# Shaping a nanobody against the toxin RelE

The target was the bacterial addiction module toxin RelE.

Target sequence: MYEIEFSVKAAKTYLNLPKKFREKIDKKLNLLAENPYTKYNNAKPLKGVSSCYRLRIGDWRIIYEVINSKLKIYVIKIGLRKEVYK

Starting nanobody sequence: QLQLVESGGGLVQAGGSMRLSCAASGFISGYIMGWHRQAPGKQRELVAKIRNTSPYYDDSVKGRFTISRDNTKNTVYLQMNSLKVEDTAVYYCAAKFQYIVGGPIYWGQGTQVTVSS

A model of the two together, with the target as the first chain:
Amino acid sequence: MYEIEFSVKAAKTYLNLPKKFREKIDKKLNLLAENPYTKYNNAKPLKGVSSCYRLRIGDWRIIYEVINSKLKIYVIKIGLRKEVYK
Amino acid sequence: QLQLVESGGGLVQAGGSMRLSCAASGFISGYIMGWHRQAPGKQRELVAKIRNTSPYYDDSVKGRFTISRDNTKNTVYLQMNSLKVEDTAVYYCAAKFQYIVGGPIYWGQGTQVTVSS
Repeated sequence: MYEIEFSVKAAKTYLNLPKKFREKIDKKLNLLAENPYTKYNNAKPLKGVSSCYRLRIGDWRIIYEVINSKLKIYVIKIGLRKEVYK
Repeated sequence: QLQLVESGGGLVQAGGSMRLSCAASGFISGYIMGWHRQAPGKQRELVAKIRNTSPYYDDSVKGRFTISRDNTKNTVYLQMNSLKVEDTAVYYCAAKFQYIVGGPIYWGQGTQVTVSS
């Protein structure tokens, strides 16, 4: 099972989210930690950035890196789709 | 920051049961929640913690204590059964954000549990 770690920026965003969204994020990240490559997670590779992916939850996106050598998923940022790719 | 307030402590006879509650000032989703205790003249020690739905217990309390959480009420519980005199301590609720390595631990003020023979 992979360990989940947030960047400082992603943690700040997460902690300011409504509890319903925080719980949805926790559930999705737990599934991702069990198998980061299953297609049921609505995750897609980011174009041009190796080992980086986006996870979709409604209008929100979670940008993360899979670090297989450490069995770690590093959440880089959490944001609305309009803003998260800027 | 996240504020924690414990309740439910008091005097109980050995073999008895007691339930502690910990109310948080904000959402506890994303936090590892736990209970620690400090007996007179001893250091504060972990009793139980819960990450998401996965509990962990110190060997001294396994099978007797149960930690649970209700994220909708921002509350954590410690059910203590088959209490022993050596369980006498101040019990502290603790919270740590699970997604940051080396982040702060938030503590309650503690609640006294006294087990008499």

Every structure and every change in binding described here was predicted by computation, and none was measured.

## CDR1 and the target's helices

The first variant carried F27M, in the binder's CDR1 loop (residues are numbered sequentially along each chain, not by an antibody scheme). Phe27 had rested against Lys19 and Arg22 of the target. The variant scored above the starting design and became the parent, the design on which further edits were made. Met27 kept both contacts and also reached the target's Pro18, although backbone hydrogen bonds were lost from binder Gly30 to target Asp26 and from binder Thr72 to target Lys19. Lysine and arginine carry their charges on long hydrocarbon stems, and a flexible methionine may have fitted along these more easily than a rigid ring.

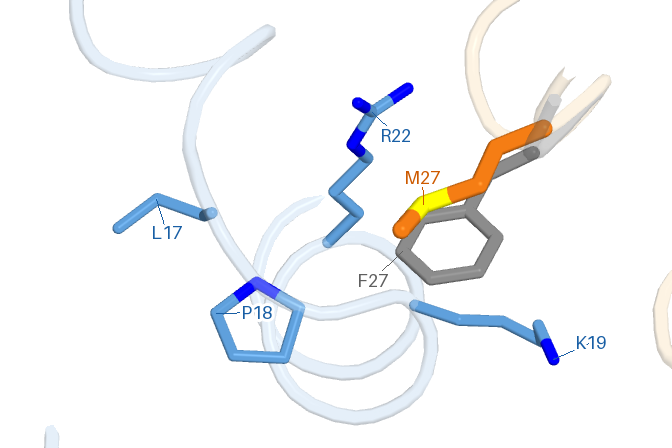
F27M is shown with the old side chain in gray, the new one in orange, and target residues Leu17, Pro18, Lys19 and Arg22 in blue. Dashes in these pictures mark polar contacts in a single prediction; some don't hold up in repeat predictions, and the text doesn't count them.

G30H put an imidazole ring on a CDR1 glycine whose backbone was hydrogen-bonded to the target's Tyr14. It scored far below the parent. No reliable binding arrangement was predicted, so there were no new contacts to interpret. Glycine needs little room and allows unusual backbone angles, and either property could have mattered here.

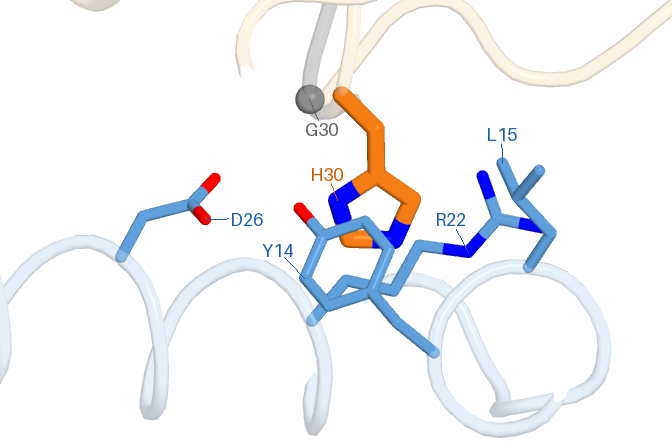
G30H is overlaid on the parent's pose, near target residues Tyr14, Leu15, Arg22 and Asp26.

The neighbouring binder residue, Ser29, lay against the target's Arg22, bonded to it through the backbone, and also made a hydrogen bond to target Glu23. With S29W, the design fell far below the parent and could not be placed on RelE with confidence. Tryptophan lacks serine's hydroxyl, and its bulk may also have prevented the loop's close approach.

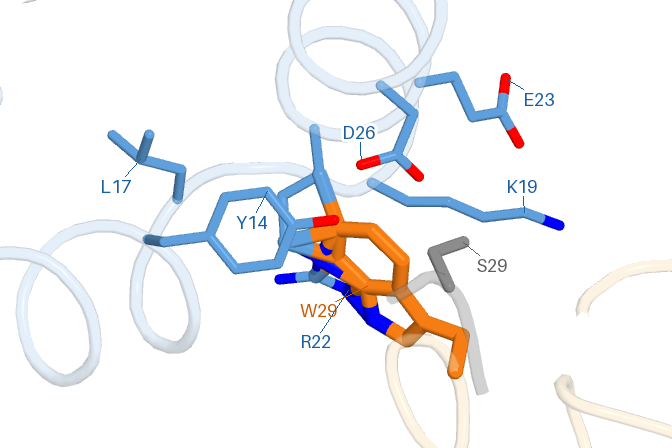
S29W is shown among target residues Tyr14, Lys19, Arg22, Glu23 and Asp26.

Y31F removed the hydroxyl from a CDR1 tyrosine that leaned on the target's Leu15. The score was far below the parent's, and the modelled complex was uncertain. Phenylalanine should be able to pack against leucine much as tyrosine does, so the known contact did not explain this result.

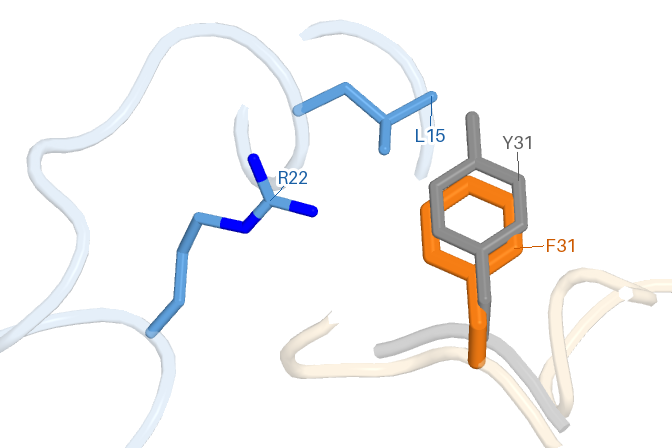
Y31F is shown beside Leu15 and Arg22 of the target.

S29A trimmed the binder's Ser29, the partner of target Arg22 and Glu23, to a methyl side chain. This variant also scored far below the parent, with no dependable structure for the complex. Since alanine is smaller than serine, crowding could not account for both results at this position. Loss of the hydroxyl, and presumably of the bond to Glu23, was the simpler shared explanation.

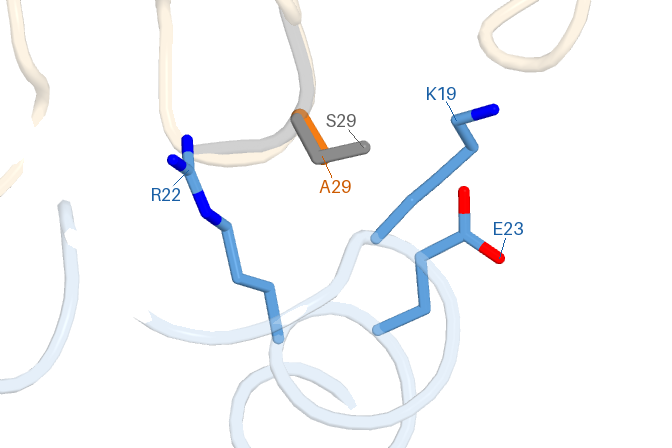
S29A is superimposed on the parent's pose, with target residues Lys19, Arg22 and Glu23.

M27Y placed an aromatic ring where the binder's methionine touched Pro18, Lys19 and Arg22 of the target. It scored below the parent. Tyr27 retained only Lys19, while binder Ser29 lost its packing against Arg22 and its hydrogen bond to target Glu23. The backbone bonds from binder Gly30 and Thr72 to target Asp26 and Lys19 returned, but apparently did not make up the difference. Both phenylalanine and tyrosine at position 27 came with those bonds, which suggested that these rings seated the loop differently from methionine.

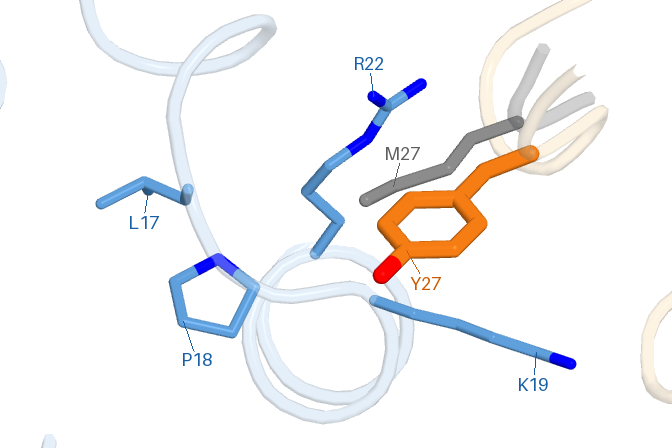
M27Y is shown next to target residues Leu17, Pro18, Lys19 and Arg22.

In S29Y, a phenol replaced the small binder side chain beside the target's Arg22 and Glu23. The result was far below the parent, and the binder's position was left unresolved. Tyrosine has a hydroxyl, but holds it much farther from the backbone. Taken with tryptophan and alanine, this suggested a need for a hydroxyl on a short side chain.

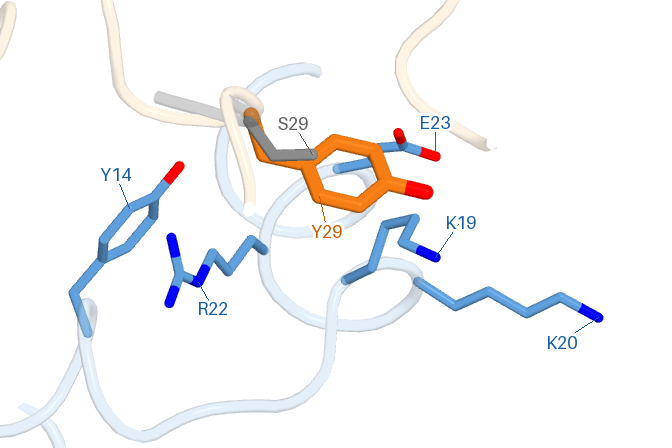
S29Y is laid over the parent's pose, near target residues Tyr14, Lys19, Arg22 and Glu23.

## CDR3 and the CDR1 patch at Lys19

I100N exchanged a CDR3 isoleucine, which sat against the target's Ala11, for a polar residue of similar size. The variant scored far below the parent and yielded no trustworthy complex. An alanine methyl group offers an amide no hydrogen-bonding partner, so asparagine would probably have given up water there for little return.

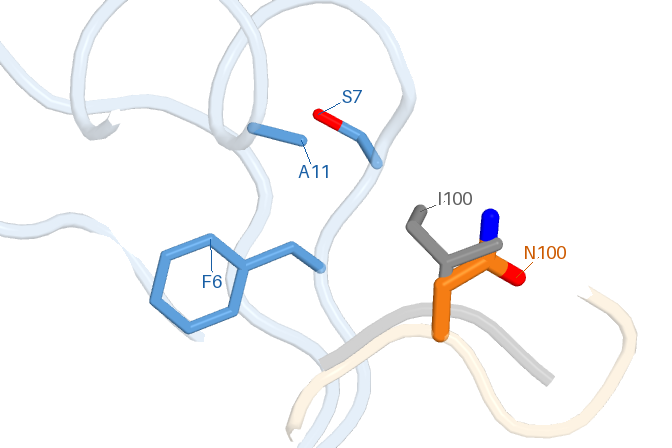
I100N is shown with Phe6, Ser7 and Ala11 of the target.

M27E brought a negative charge to the CDR1 position that contacted the target's Pro18, Lys19 and Arg22. It landed far below the parent, without a convincing binding geometry. Nearby positive residues do not guarantee a useful salt bridge. Methionine had probably been using the nonpolar parts of this patch, which a carboxylate would cover poorly.

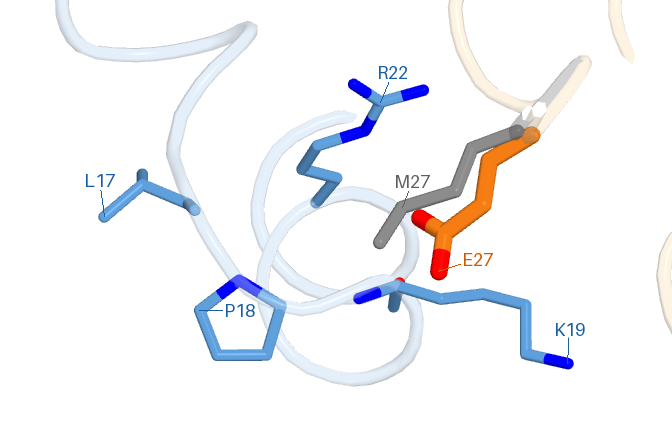
M27E is shown alongside target residues Leu17, Pro18, Lys19 and Arg22.

Y99R altered the most widely connected residue of CDR3. The binder's Tyr99 nestled among target Ile4, Phe6, Tyr14, Asp26 and Leu29, hydrogen-bonded to Asp26, and paired its backbone with that of Phe6. Arginine scored far below the parent, and no clear docking emerged. Although it could in principle pair with aspartate, its charged, flexible side chain was likely a poor replacement for a ring in this mostly hydrophobic pocket.

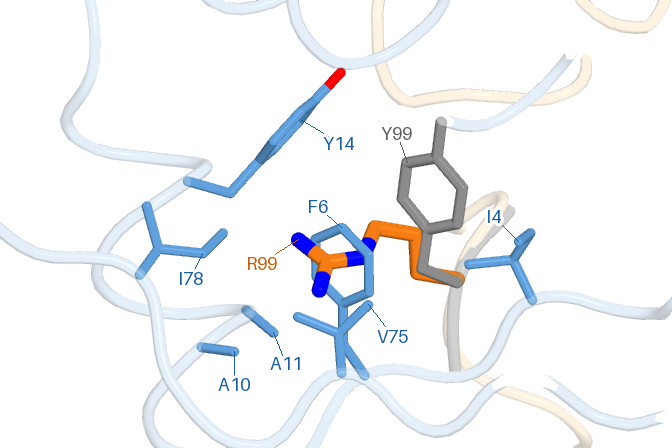
Y99R is overlaid on the parent's pose, among target residues including Ile4, Phe6, Ala11 and Tyr14.

V101P introduced proline at a CDR3 position where valine touched Glu5, on a strand of the target. This variant scored far above the parent and took its place, so both F27M and V101P were carried forward. Pro101 still touched Glu5, and the new contacts appeared elsewhere in the loop, where the binder's Phe97 and Ile100 both reached target Phe6. Proline restricts backbone rotation, and it may have held CDR3 in a shape that presented these neighbours well. An edit can thus act through residues other than the one changed.

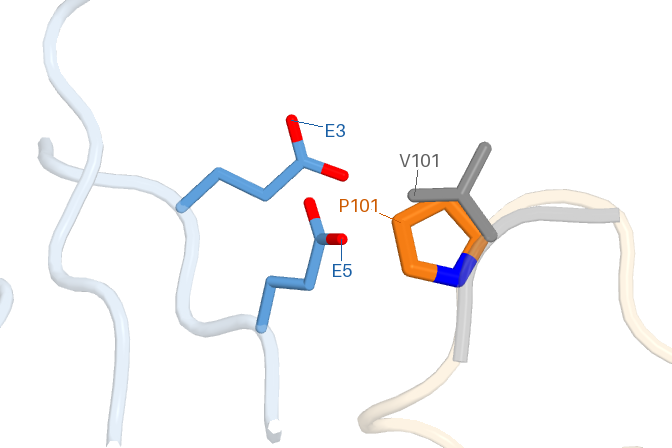
V101P is shown beside the target's Glu3 and Glu5.

## CDR1 beside Tyr14, Leu15 and Arg22 of the target

M27W enlarged the binder's Met27, which in the new parent lay against target Lys19 and Arg22. The score dropped far below the parent's. Trp27 kept those contacts and spread onto target Tyr14, Glu23 and Asp26. Meanwhile, binder Ser29 gained a hydrogen bond to Asp26 but lost all its interactions with Arg22 and Glu23. The indole seemed to have won its broader footprint by displacing a more useful arrangement, echoing the disturbance of Ser29 seen with M27Y.

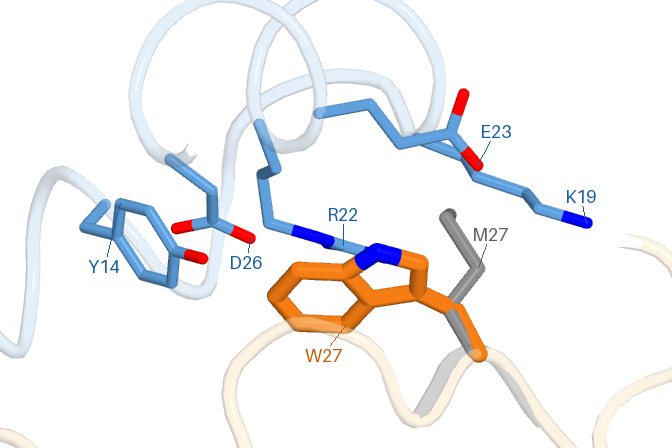
M27W is shown with the earlier binder laid onto the variant's pose, near target residues Tyr14, Lys19, Arg22, Glu23 and Asp26.

G30A added a methyl group to the binder's Gly30, which now only grazed the target's Tyr14 and Asp26. It came in far below the parent, and its placement on the target was doubtful. Such light contacts did not explain so large an effect. That alanine shared histidine's fate pointed to very tight space or to a backbone shape that favored glycine.

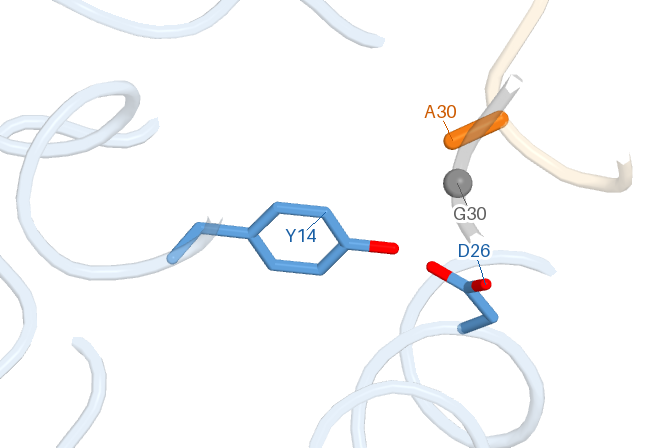
G30A is shown near Tyr14 and Asp26 of the target.

With Y31L, a branched aliphatic side chain replaced the binder's ring against target Leu15. This design scored far below the parent and gave no credible model of the complex. Neither leucine nor phenylalanine had stood in for tyrosine, so hydrophobicity alone seemed insufficient. The whole phenol might have helped to organize the binder's loops, though the target contacts could not show this.

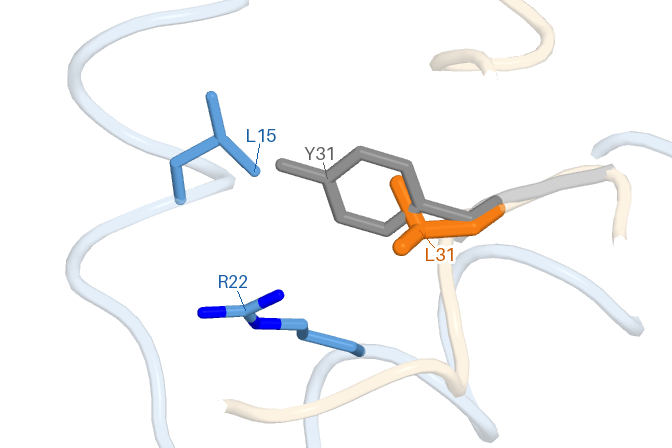
Y31L is superimposed on the parent's pose, beside target residues Leu15 and Arg22.

## Around the target's Asp26 and its N-terminal strand

Y99F kept the CDR3 ring that lay among target Ile4, Phe6, Tyr14 and Leu29, but removed the hydroxyl from a residue hydrogen-bonded to target Asp26. The variant scored far below the parent, and the prediction did not settle on a reliable complex. The hydroxyl probably anchored the ring and gave Asp26 a partner at the pocket's edge. Along with Y99R, this suggested that the site needed the ring and its polar tip together.

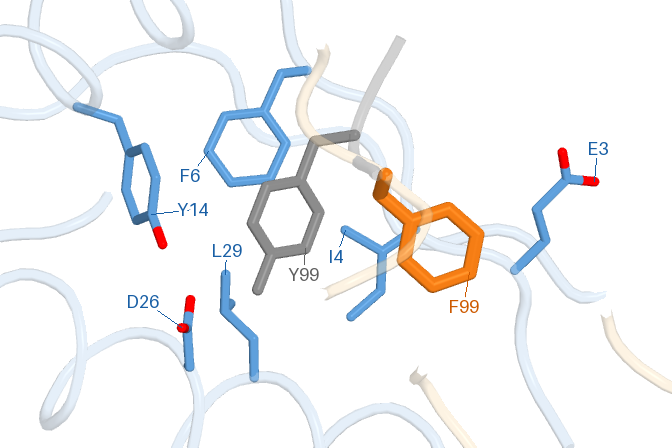
Y99F is shown among target residues Ile4, Phe6, Tyr14, Asp26 and Leu29.

Q98Y changed the adjacent CDR3 glutamine, which made only glancing contact with the target's Ile4 and Asp26. Tyrosine put the design far below the parent, with no well-defined binding mode. The contacts offered little explanation. A larger ring might have crowded the binder's Tyr99 or altered the loop's shape.

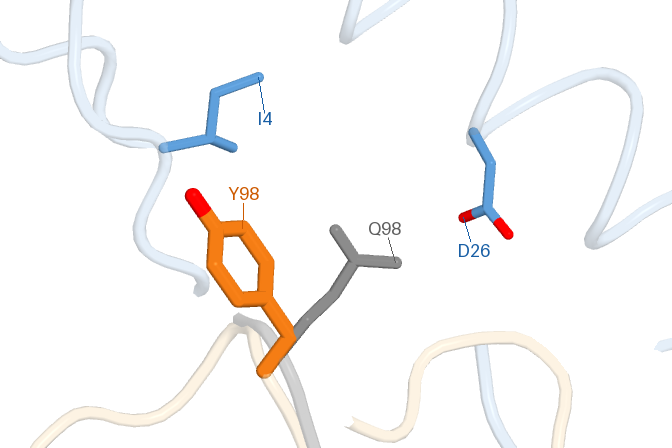
Q98Y is shown with the target's Ile4 and Asp26.

G30N placed an amide side chain on the CDR1 glycine that brushed target Tyr14 and Asp26. It scored far below the parent, and how it would sit on RelE remained unclear. Asparagine tolerates some of the backbone angles typical of glycine, yet it fared like histidine and alanine. Any side chain may have been too much here, whether for lack of room or because of the loop's geometry.

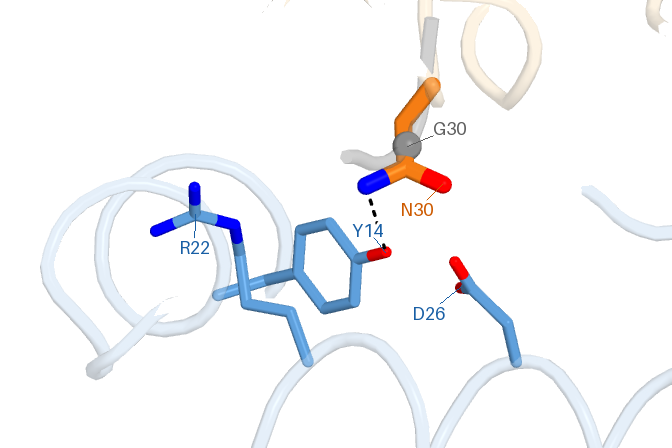
G30N is shown near target residues Tyr14, Arg22 and Asp26.

P101L swapped the CDR3 proline resting on target Glu5 for a longer hydrophobic residue. The variant finished far below the parent. Leu101 touched Glu5 and extended to target Glu3, but the binder's Ile100 lost its contact with target Phe6. That contact had been absent with valine too, supporting the inference that proline contributed mainly by shaping the loop.

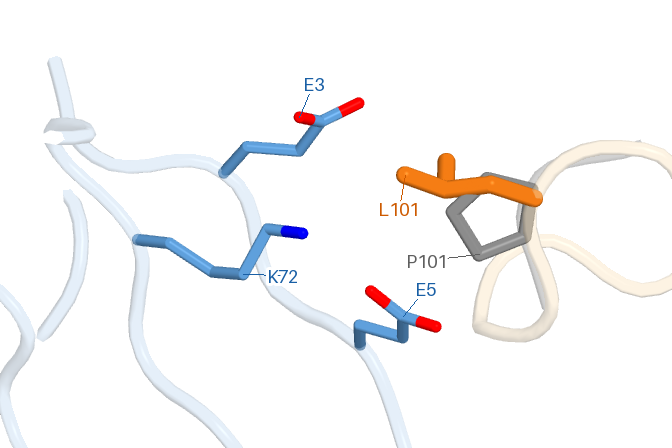
P101L is shown beside target residues Glu3, Glu5 and Lys72.

## The interface as a whole

The best design combined F27M and V101P. It scored far above the starting nanobody in predicted binding, and its interface was modelled with moderate confidence.

Final nanobody sequence: QLQLVESGGGLVQAGGSMRLSCAASGMISGYIMGWHRQAPGKQRELVAKIRNTSPYYDDSVKGRFTISRDNTKNTVYLQMNSLKVEDTAVYYCAAKFQYIPGGPIYWGQGTQVTVSS

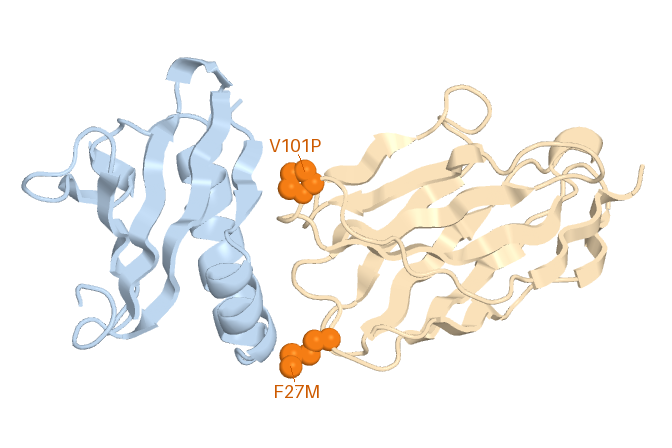
The whole final complex is shown with the target in pale blue, the binder in pale orange, and the side chains changed by F27M and V101P as orange spheres.

In CDR3, the predictions favored tyrosine at position 99, with its ring among the target's Ile4, Phe6, Tyr14 and Leu29, a hydrogen bond to Asp26, and its backbone paired with Phe6. Hydrophobic neighbours extended this core. Binder Ile100 covered target Phe6 and Ala11, and binder Phe97, which was never varied, touched those residues as well as Tyr14 and Leu15. Position 101 did best with proline, probably for its rigidity.

In CDR1, they favored a flexible, nonpolar methionine at 27 against the target's Lys19 and Arg22, and the short hydroxyl of serine at 29 beside target Arg22 and Glu23. The binder's framework residue Asn71, also untested, made a further hydrogen bond to Glu23. Glycine was preferred at binder position 30, and tyrosine at 31 against target Leu15.

The predictions argued against aromatic rings or a negative charge at binder position 27, large rings at 29 or 98, an added side chain at 30, a polar amide at 100, and removal of the hydroxyl at 29, 31 or 99. They also gave no reward for extra reach at 27 or 101 when it came at the cost of a neighbour's contacts.